Client: A cysteine sits at one end of this site, on a DUF86 domain-containing protein from Zoogloea, and the rest is mostly helical. My starting point is a 70-residue minibinder.

Target sequence: MSETLRTHPQQALPSPAPLCNRVLREVLLGNLQDAAEAIERCTDGRDMRSVFAFPALRNELLEGLTLMGESARALAAEDKACMPAVDWPAWDALSLLPAGPIREWRERLWDTIQVLVPQTRREVSRYLGRLTDTGTAARH

Starting binder: MKPGRLMTEFYEKVARDLAMLDAAAALGDEEAAEDAKRLRRYRRRVDKANDFWHRMFSGDDDDDDDDDDD

Structure prediction before any mutation:
Amino acid sequence: MSETLRTHPQQALPSPAPLCNRVLREVLLGNLQDAAEAIERCTDGRDMRSVFAFPALRNELLEGLTLMGESARALAAEDKACMPAVDWPAWDALSLLPAGPIREWRERLWDTIQVLVPQTRREVSRYLGRLTDTGTAARH
Amino acid sequence: MKPGRLMTEFYEKVARDLAMLDAAAALGDEEAAEDAKRLRRYRRRVDKANDFWHRMFSGDDDDDDDDDDD
């Protein structure tokens, strides 16, 4: 009785991916980190109504969420697997939001800012630190 | 279309990274060429998503579509 046919990743699939993926990966992770930082800065000490009432704050918040959402979409599954504490499906669900009424999405965006953004920022910062420390072979 | 500070810094960072990747690609680094292609696609998606979200959250005010719901 043969068990499941588990195929390990092909060697041909990963070129020396750390070098190539490192540049793109660092761009995406850096954007996640920087955008999360900006979102937390512009929402700190404020409630939802205050942020959405001011166009400058609302626009910066939306820019940050756009950057985080598109960075999460572009990030390789291998990198996401290294940050399992991030709710990556929640980022995927956010990218589907534009089809619904704005009132419901405003509350959903606020929950994202309060939970998903800080969670993602923390885990991305930890991962970036590990890449600097343990992936140092690529520095050579 | 008026990018804020966050988007402006993003575009500047991406432009610097693309210049570096394109230079490496011109020297025959095929993986740099592939990364530049992915980064360009990512930038294009960010552009479209930002434009779409901007319209969705601020775009119920059209000048000529005033339906008089006072």

Consultant: Every structure here is a model, and each rise, fall or tie in binding is a computed estimate, not a measurement. Each round is compared with the baseline, the best design so far.

Client: What happens with Phe10Trp + Phe57Asp in the binder?

Consultant: Computed binding goes down sharply. Trp10, in the first helix, keeps the target's Asn31 and Leu67. Asp57, in the second, trades hydrophobic contact with the target's Leu62, Ile102 and Leu109 for a salt bridge to Arg58. That trade is the likelier cost, though neither mutation is tested alone.

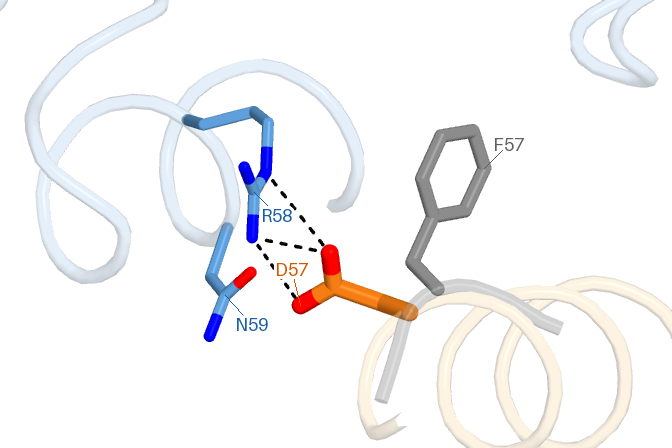
Phe57Asp near target Arg58 and Asn59, with the old binder overlaid on the new pose (old side chain gray, new orange, target blue). Here and below, any dashes link polar atoms that lie close in one sampled model; the text counts only contacts that most of the models share.

Client: And Phe10Leu + Glu31Asp?

Consultant: Computed binding holds level. The smaller Leu10 loses the target's Asn31 but keeps Leu67, and Asp31 still meets its Cys20. A ring at binder position 10 appears dispensable.

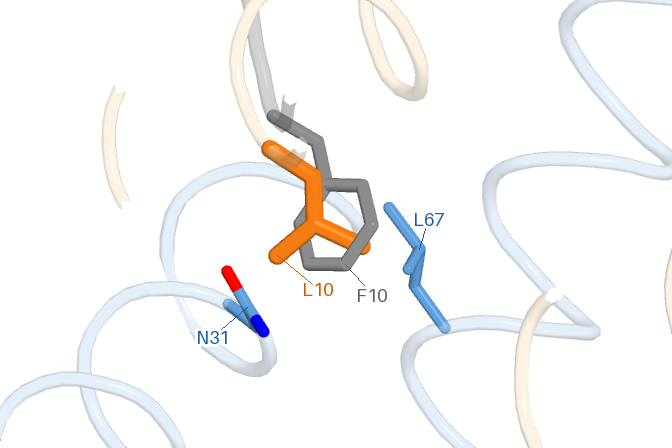
Phe10Leu beside target Asn31 and Leu67.

Client: What about Asp35Glu + Ala49Lys, both in the second helix?

Consultant: Computed binding goes up, making this the baseline. The longer Glu35 keeps the target's Cys20, adds Asn21 and hydrogen-bonds to the Leu24 backbone. Where Ala49 touches the target's Glu70, Lys49 reaches Thr66 and the Ser95 backbone. Extra reach may help at either position.

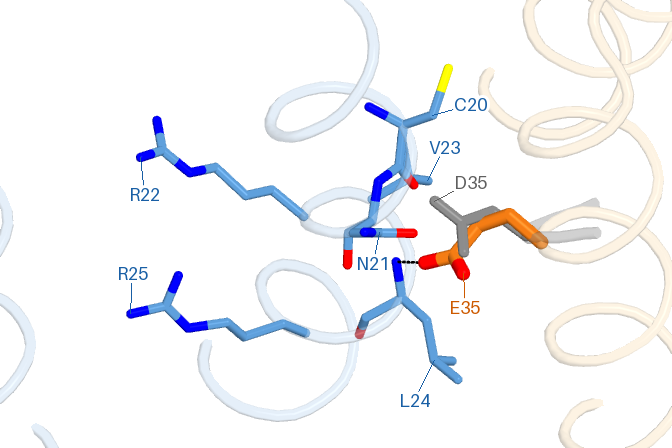
Asp35Glu with target Cys20 through Arg25.

Client: Next, Tyr42Phe + Asp69Leu?

Consultant: Computed binding goes up, and both mutations join the baseline. Without the hydroxyl, Phe42 gives up hydrogen bonds to the target's Asn31 and Ser71, but stays against Leu24, Leu28, Glu70 and Ser71 and adds Ala74. This leucine-lined patch may prefer a nonpolar ring. Leu69, in the binder's tail, makes no lasting contact, though it could act indirectly.

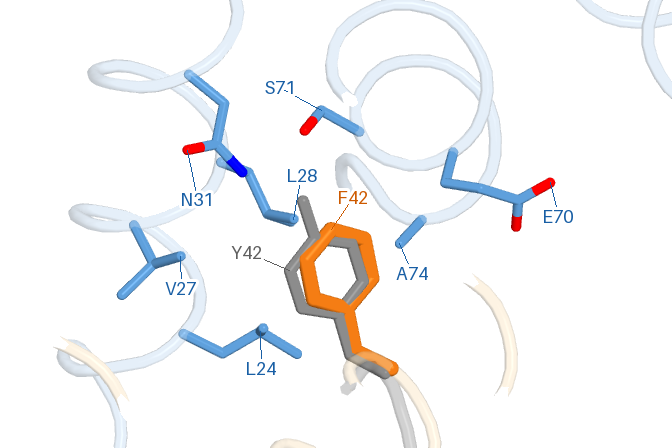
Tyr42Phe among target Leu24, Leu28, Asn31, Ser71 and Ala74.

Client: How does Met56Leu + Ser58Phe fare?

Consultant: There is no real change in computed binding. Leu56 swaps the target's Ala99 and Trp105 for Pro98 and Ile102, another nonpolar pairing. Phe58, in the loop after the second helix, gains contact with the target's Arg58 and Asn59, without net benefit.

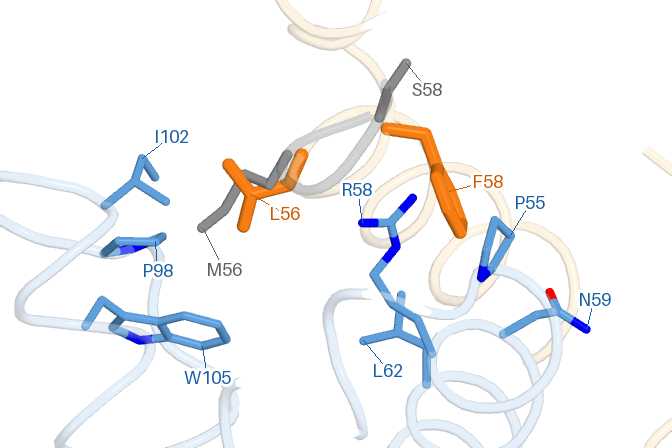
Met56Leu and Ser58Phe near target Arg58, Asn59, Pro98 and Ile102.

Client: And Ser58Phe + Asp68Leu?

Consultant: Computed binding stays put. Phe58 now lies against the target's Pro55 and Asn59, while binder His54 loses Asn59, perhaps cancelling any gain. Tail position 68 has no stable partner before or after.

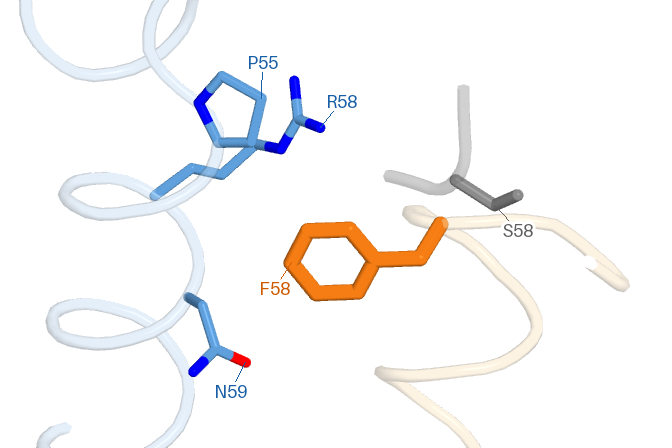
Ser58Phe beside target Pro55 and Asn59.

Client: What does Met7Ala + Leu39Ile do?

Consultant: It leaves computed binding about even. Ala7 keeps the target's Glu63 but is too short for Leu67. Ile39 settles against the target's Val23 and Leu24, which Leu39 only grazes, so the two effects may offset.

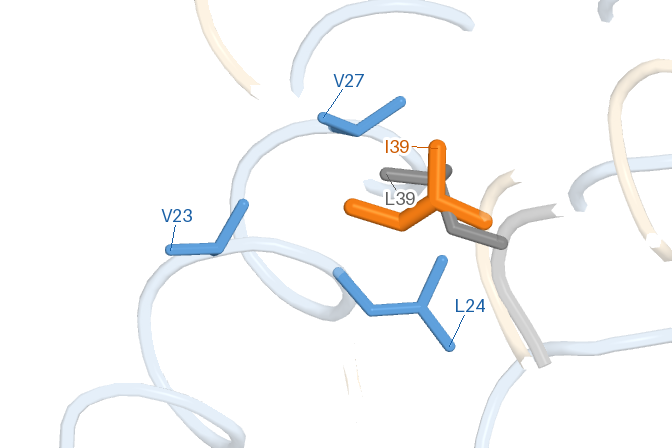
Leu39Ile near target Val23, Leu24 and Val27.

Client: Then Asp17Asn + Phe42Met?

Consultant: Computed binding is essentially unchanged. Asn17 meets the target's Val23 just as aspartate does. Met42 loses the target's Leu24 and Ala74 but retains Leu28, Glu70 and Ser71, suggesting that a flexible hydrophobic chain can replace the ring.

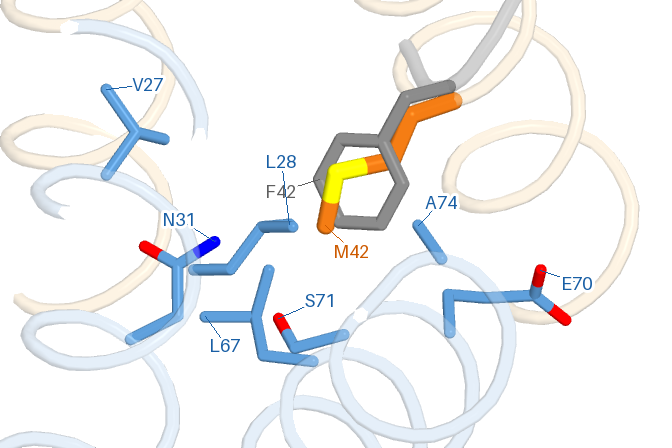
Phe42Met among target Leu28, Glu70 and Ser71.

Client: What about Gly4Glu + Arg45Ile?

Consultant: Down goes computed binding, and the pose shifts. Glu4, in the opening loop, loses glycine's backbone hydrogen bond to the target's Glu63, and an acid may be unwelcome near another. Ile45 still touches the target's Glu70 but forfeits the salt bridge and the Arg73 contact. Either mutation could be responsible.

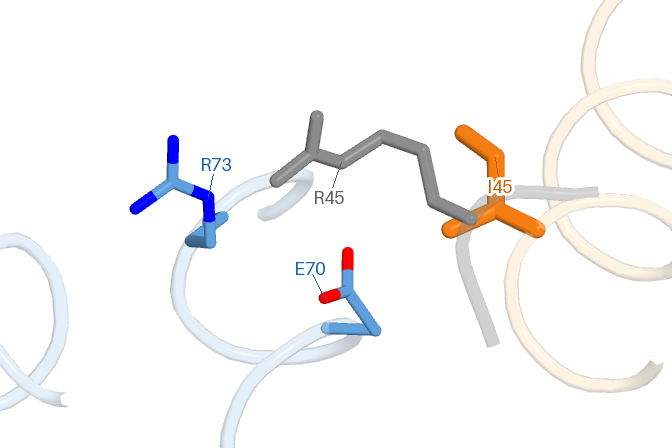
Arg45Ile beside target Glu70 and Arg73.

Client: And Ala32Val + Asp61Asn?

Consultant: Computed binding hardly moves. Val32 loses alanine's contact with the target's Cys20. In the tail, Asn61 replaces a salt bridge to the target's Arg58 with a hydrogen bond, so that charge seems optional.

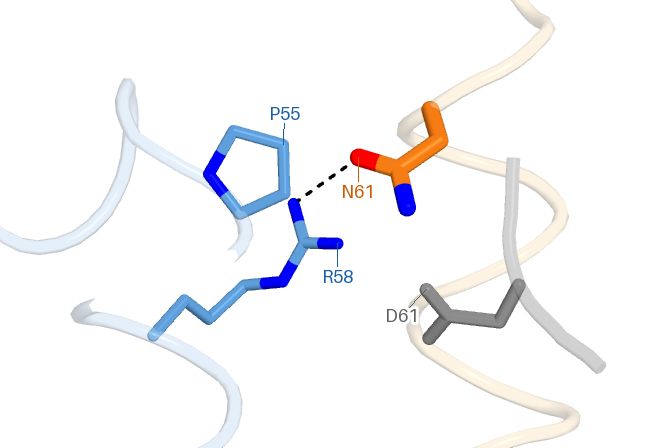
Asp61Asn near target Pro55 and Arg58, with the old binder overlaid on the new pose.

Client: How about Met7Tyr + Val46Tyr?

Consultant: Computed binding goes down. Tyr7 gains a backbone hydrogen bond to the target's Glu63 but loses Leu67. Tyr46 leaves the target's Glu70 for Thr66 and the Glu63 backbone, keeping Leu67. Binder Phe42 also loses the target's Leu24, so the added bulk may disturb the fit despite the new bonds.

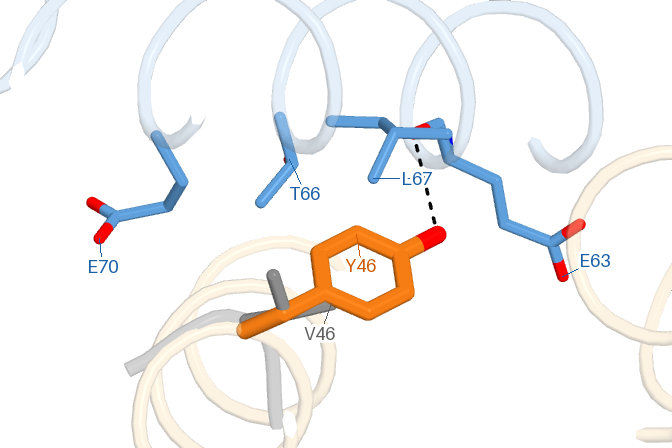
Val46Tyr among target Glu63, Thr66, Leu67 and Glu70.

Client: What comes of Phe52Tyr + Met56Trp?

Consultant: A tie in computed binding. Tyr52 moves from the target's Ala99 to Leu97 and Pro98, hydrogen-bonding to the proline's backbone. Trp56 keeps the target's Trp105 and exchanges Ala99 for Pro98 and Ile102. This edge seems to accept larger rings without rewarding them.

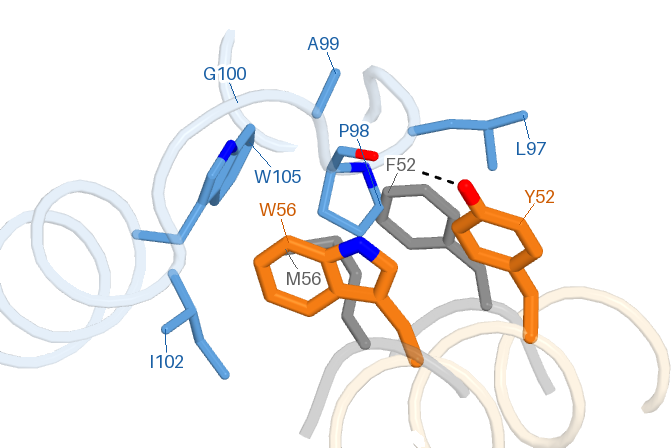
Phe52Tyr and Met56Trp near target Leu97, Pro98, Ile102 and Trp105.

Client: And Asp29Glu + Glu35Arg?

Consultant: Here computed binding goes down. Position 29, between the binder's helices, loses only a faint touch on the target's Cys20. Arg35 bonds to the target's Asn21 but loses glutamate's hydrogen bonds to the Val23 and Leu24 backbone. Backbone amides near the start of a helix generally welcome an acid, which could explain the drop.

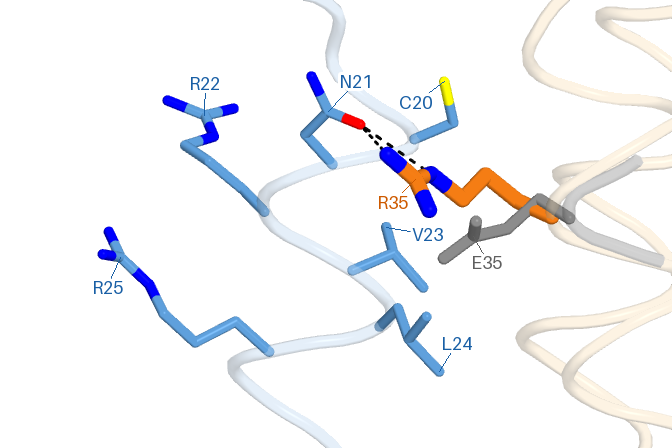
Glu35Arg with target Cys20 through Arg25.

Client: What about Phe10Arg + Glu35Lys?

Consultant: Computed binding goes down, with a shift in pose. Arg10 loses the target's Val27 but gains a hydrogen bond to Asn31 and a salt bridge to Asp34. Lys35, like arginine, bonds to the target's Asn21 instead of the backbone. A positive charge at 35 is the common thread, though Arg10 may contribute.

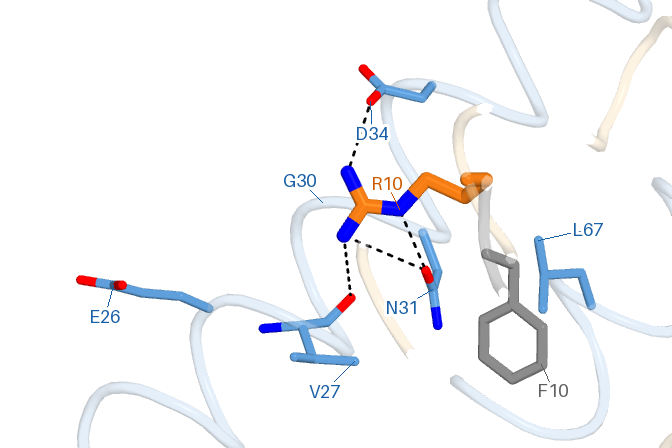
Phe10Arg among target Val27, Asn31, Asp34 and Leu67.

Client: Next, Met7Arg + Arg45Tyr?

Consultant: Computed binding is much the same. Arg7 touches the target's Glu63 but not Leu67. Tyr45 rests against the target's Arg73, shedding both the Glu70 salt bridge and the repulsion between arginines. That bridge appears replaceable, so its loss alone probably doesn't explain the drop with Gly4Glu + Arg45Ile.

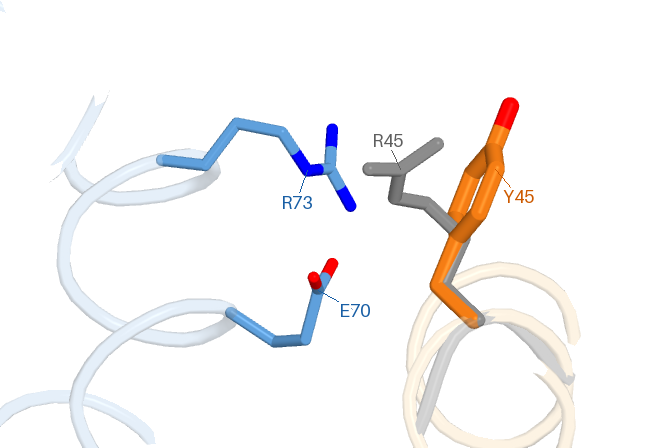
Arg45Tyr beside target Glu70 and Arg73.

Client: And Glu31Leu + Lys49Ile?

Consultant: Computed binding stays level, although the pose moves. Leu31 meets the target's Cys20, where glutamate only brushes Pro18 and Asn21. Ile49 keeps the target's Thr66 and Glu70 without the Ser95 hydrogen bond, suggesting that lysine's amino group is not essential.

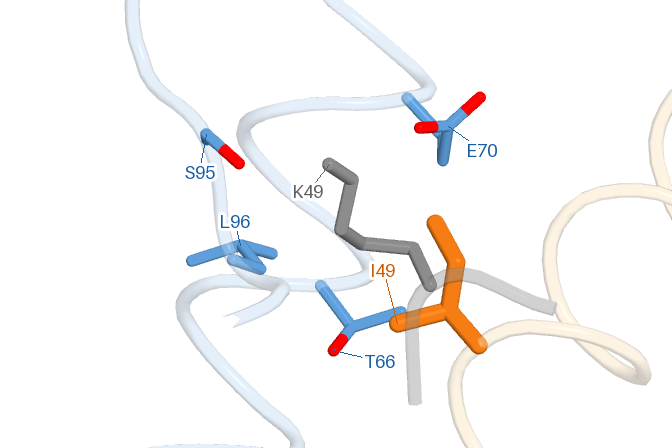
Lys49Ile near target Thr66, Glu70 and Ser95.

Client: What does Leu21Tyr + Phe42His give?

Consultant: Computed binding goes down steeply. Tyr21, in the first helix, keeps the target's Val23 but loses Cys20. His42 retains the target's Leu28 and Glu70, losing Leu24, Ser71 and Ala74. A polar ring plausibly suits this greasy patch poorly, though Tyr21 may share the cost.

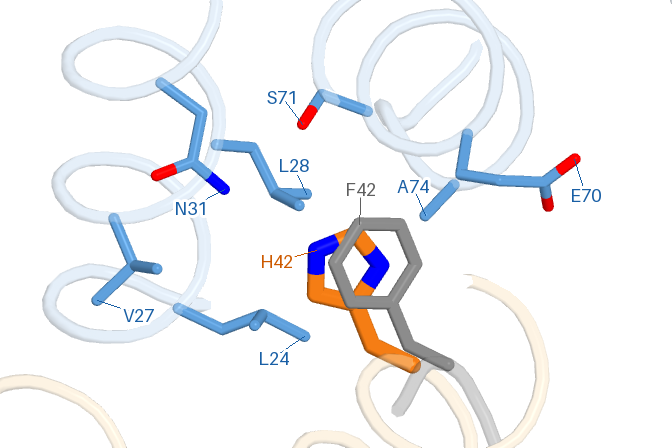
Phe42His among target Leu24, Leu28, Glu70, Ser71 and Ala74.

Client: How about Pro3Phe + Phe42Ala?

Consultant: Computed binding goes down and the binder repositions. Phe3, in the opening loop, makes fuller contact with the target's Glu63 than proline does. Ala42 merely skims the target's Glu70, leaving Leu24 and Leu28 uncovered, which is the probable cause.

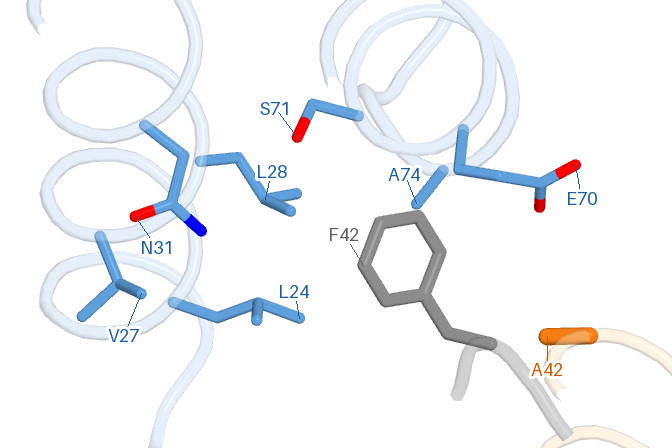
Phe42Ala near target Leu24, Leu28 and Glu70.

Client: And Met1Thr + Phe57Ile?

Consultant: No appreciable change in computed binding. Thr1 loses a glancing contact with the target's Asn59. Ile57 gives up the target's Ile102, Arg106 and Leu109 but keeps its Phe52, Arg58, Leu62 and Trp105. Set beside Phe57Asp, this suggests that nonpolar character matters more than a ring.

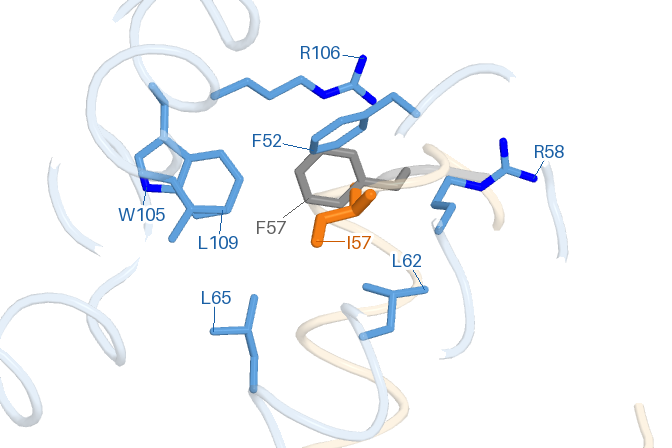
Phe57Ile among target Phe52, Arg58, Leu62 and Trp105.

Client: Which design comes out best?

Consultant: The baseline carrying Asp35Glu + Tyr42Phe + Ala49Lys + Asp69Leu. Its computed binding is far above the start's, and its interface is confidently predicted.

Final binder: MKPGRLMTEFYEKVARDLAMLDAAAALGDEEAAEEAKRLRRFRRRVDKKNDFWHRMFSGDDDDDDDDDLD

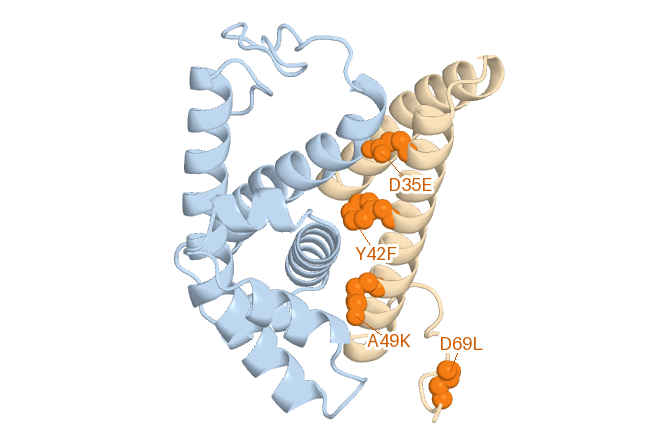
The final complex, target pale blue and binder pale orange, with mutated side chains as orange spheres.

Client: So what does this target want from a binder?

Consultant: The predictions favor two hydrophobic anchors on the binder's second helix: phenylalanine or methionine at 42, by the target's Leu28, and phenylalanine or isoleucine at 57, by its Leu62 and Trp105. They also favor glutamate at 35, bonding to the target's Val23 and Leu24 backbone. Binder position 49 accepts lysine or isoleucine against the target's Thr66, and position 10 accepts phenylalanine or leucine against its Leu67. Binder Gly4 and a compact Val46 seem worth keeping.

Since mutations come in pairs, the warnings are inferences, but the predictions argue against a positive charge at binder position 35, histidine or alanine at 42, an acid at 57, and tyrosines at 7 and 46 together. Above all, they disfavor trading an anchor's hydrophobic contact for a polar one.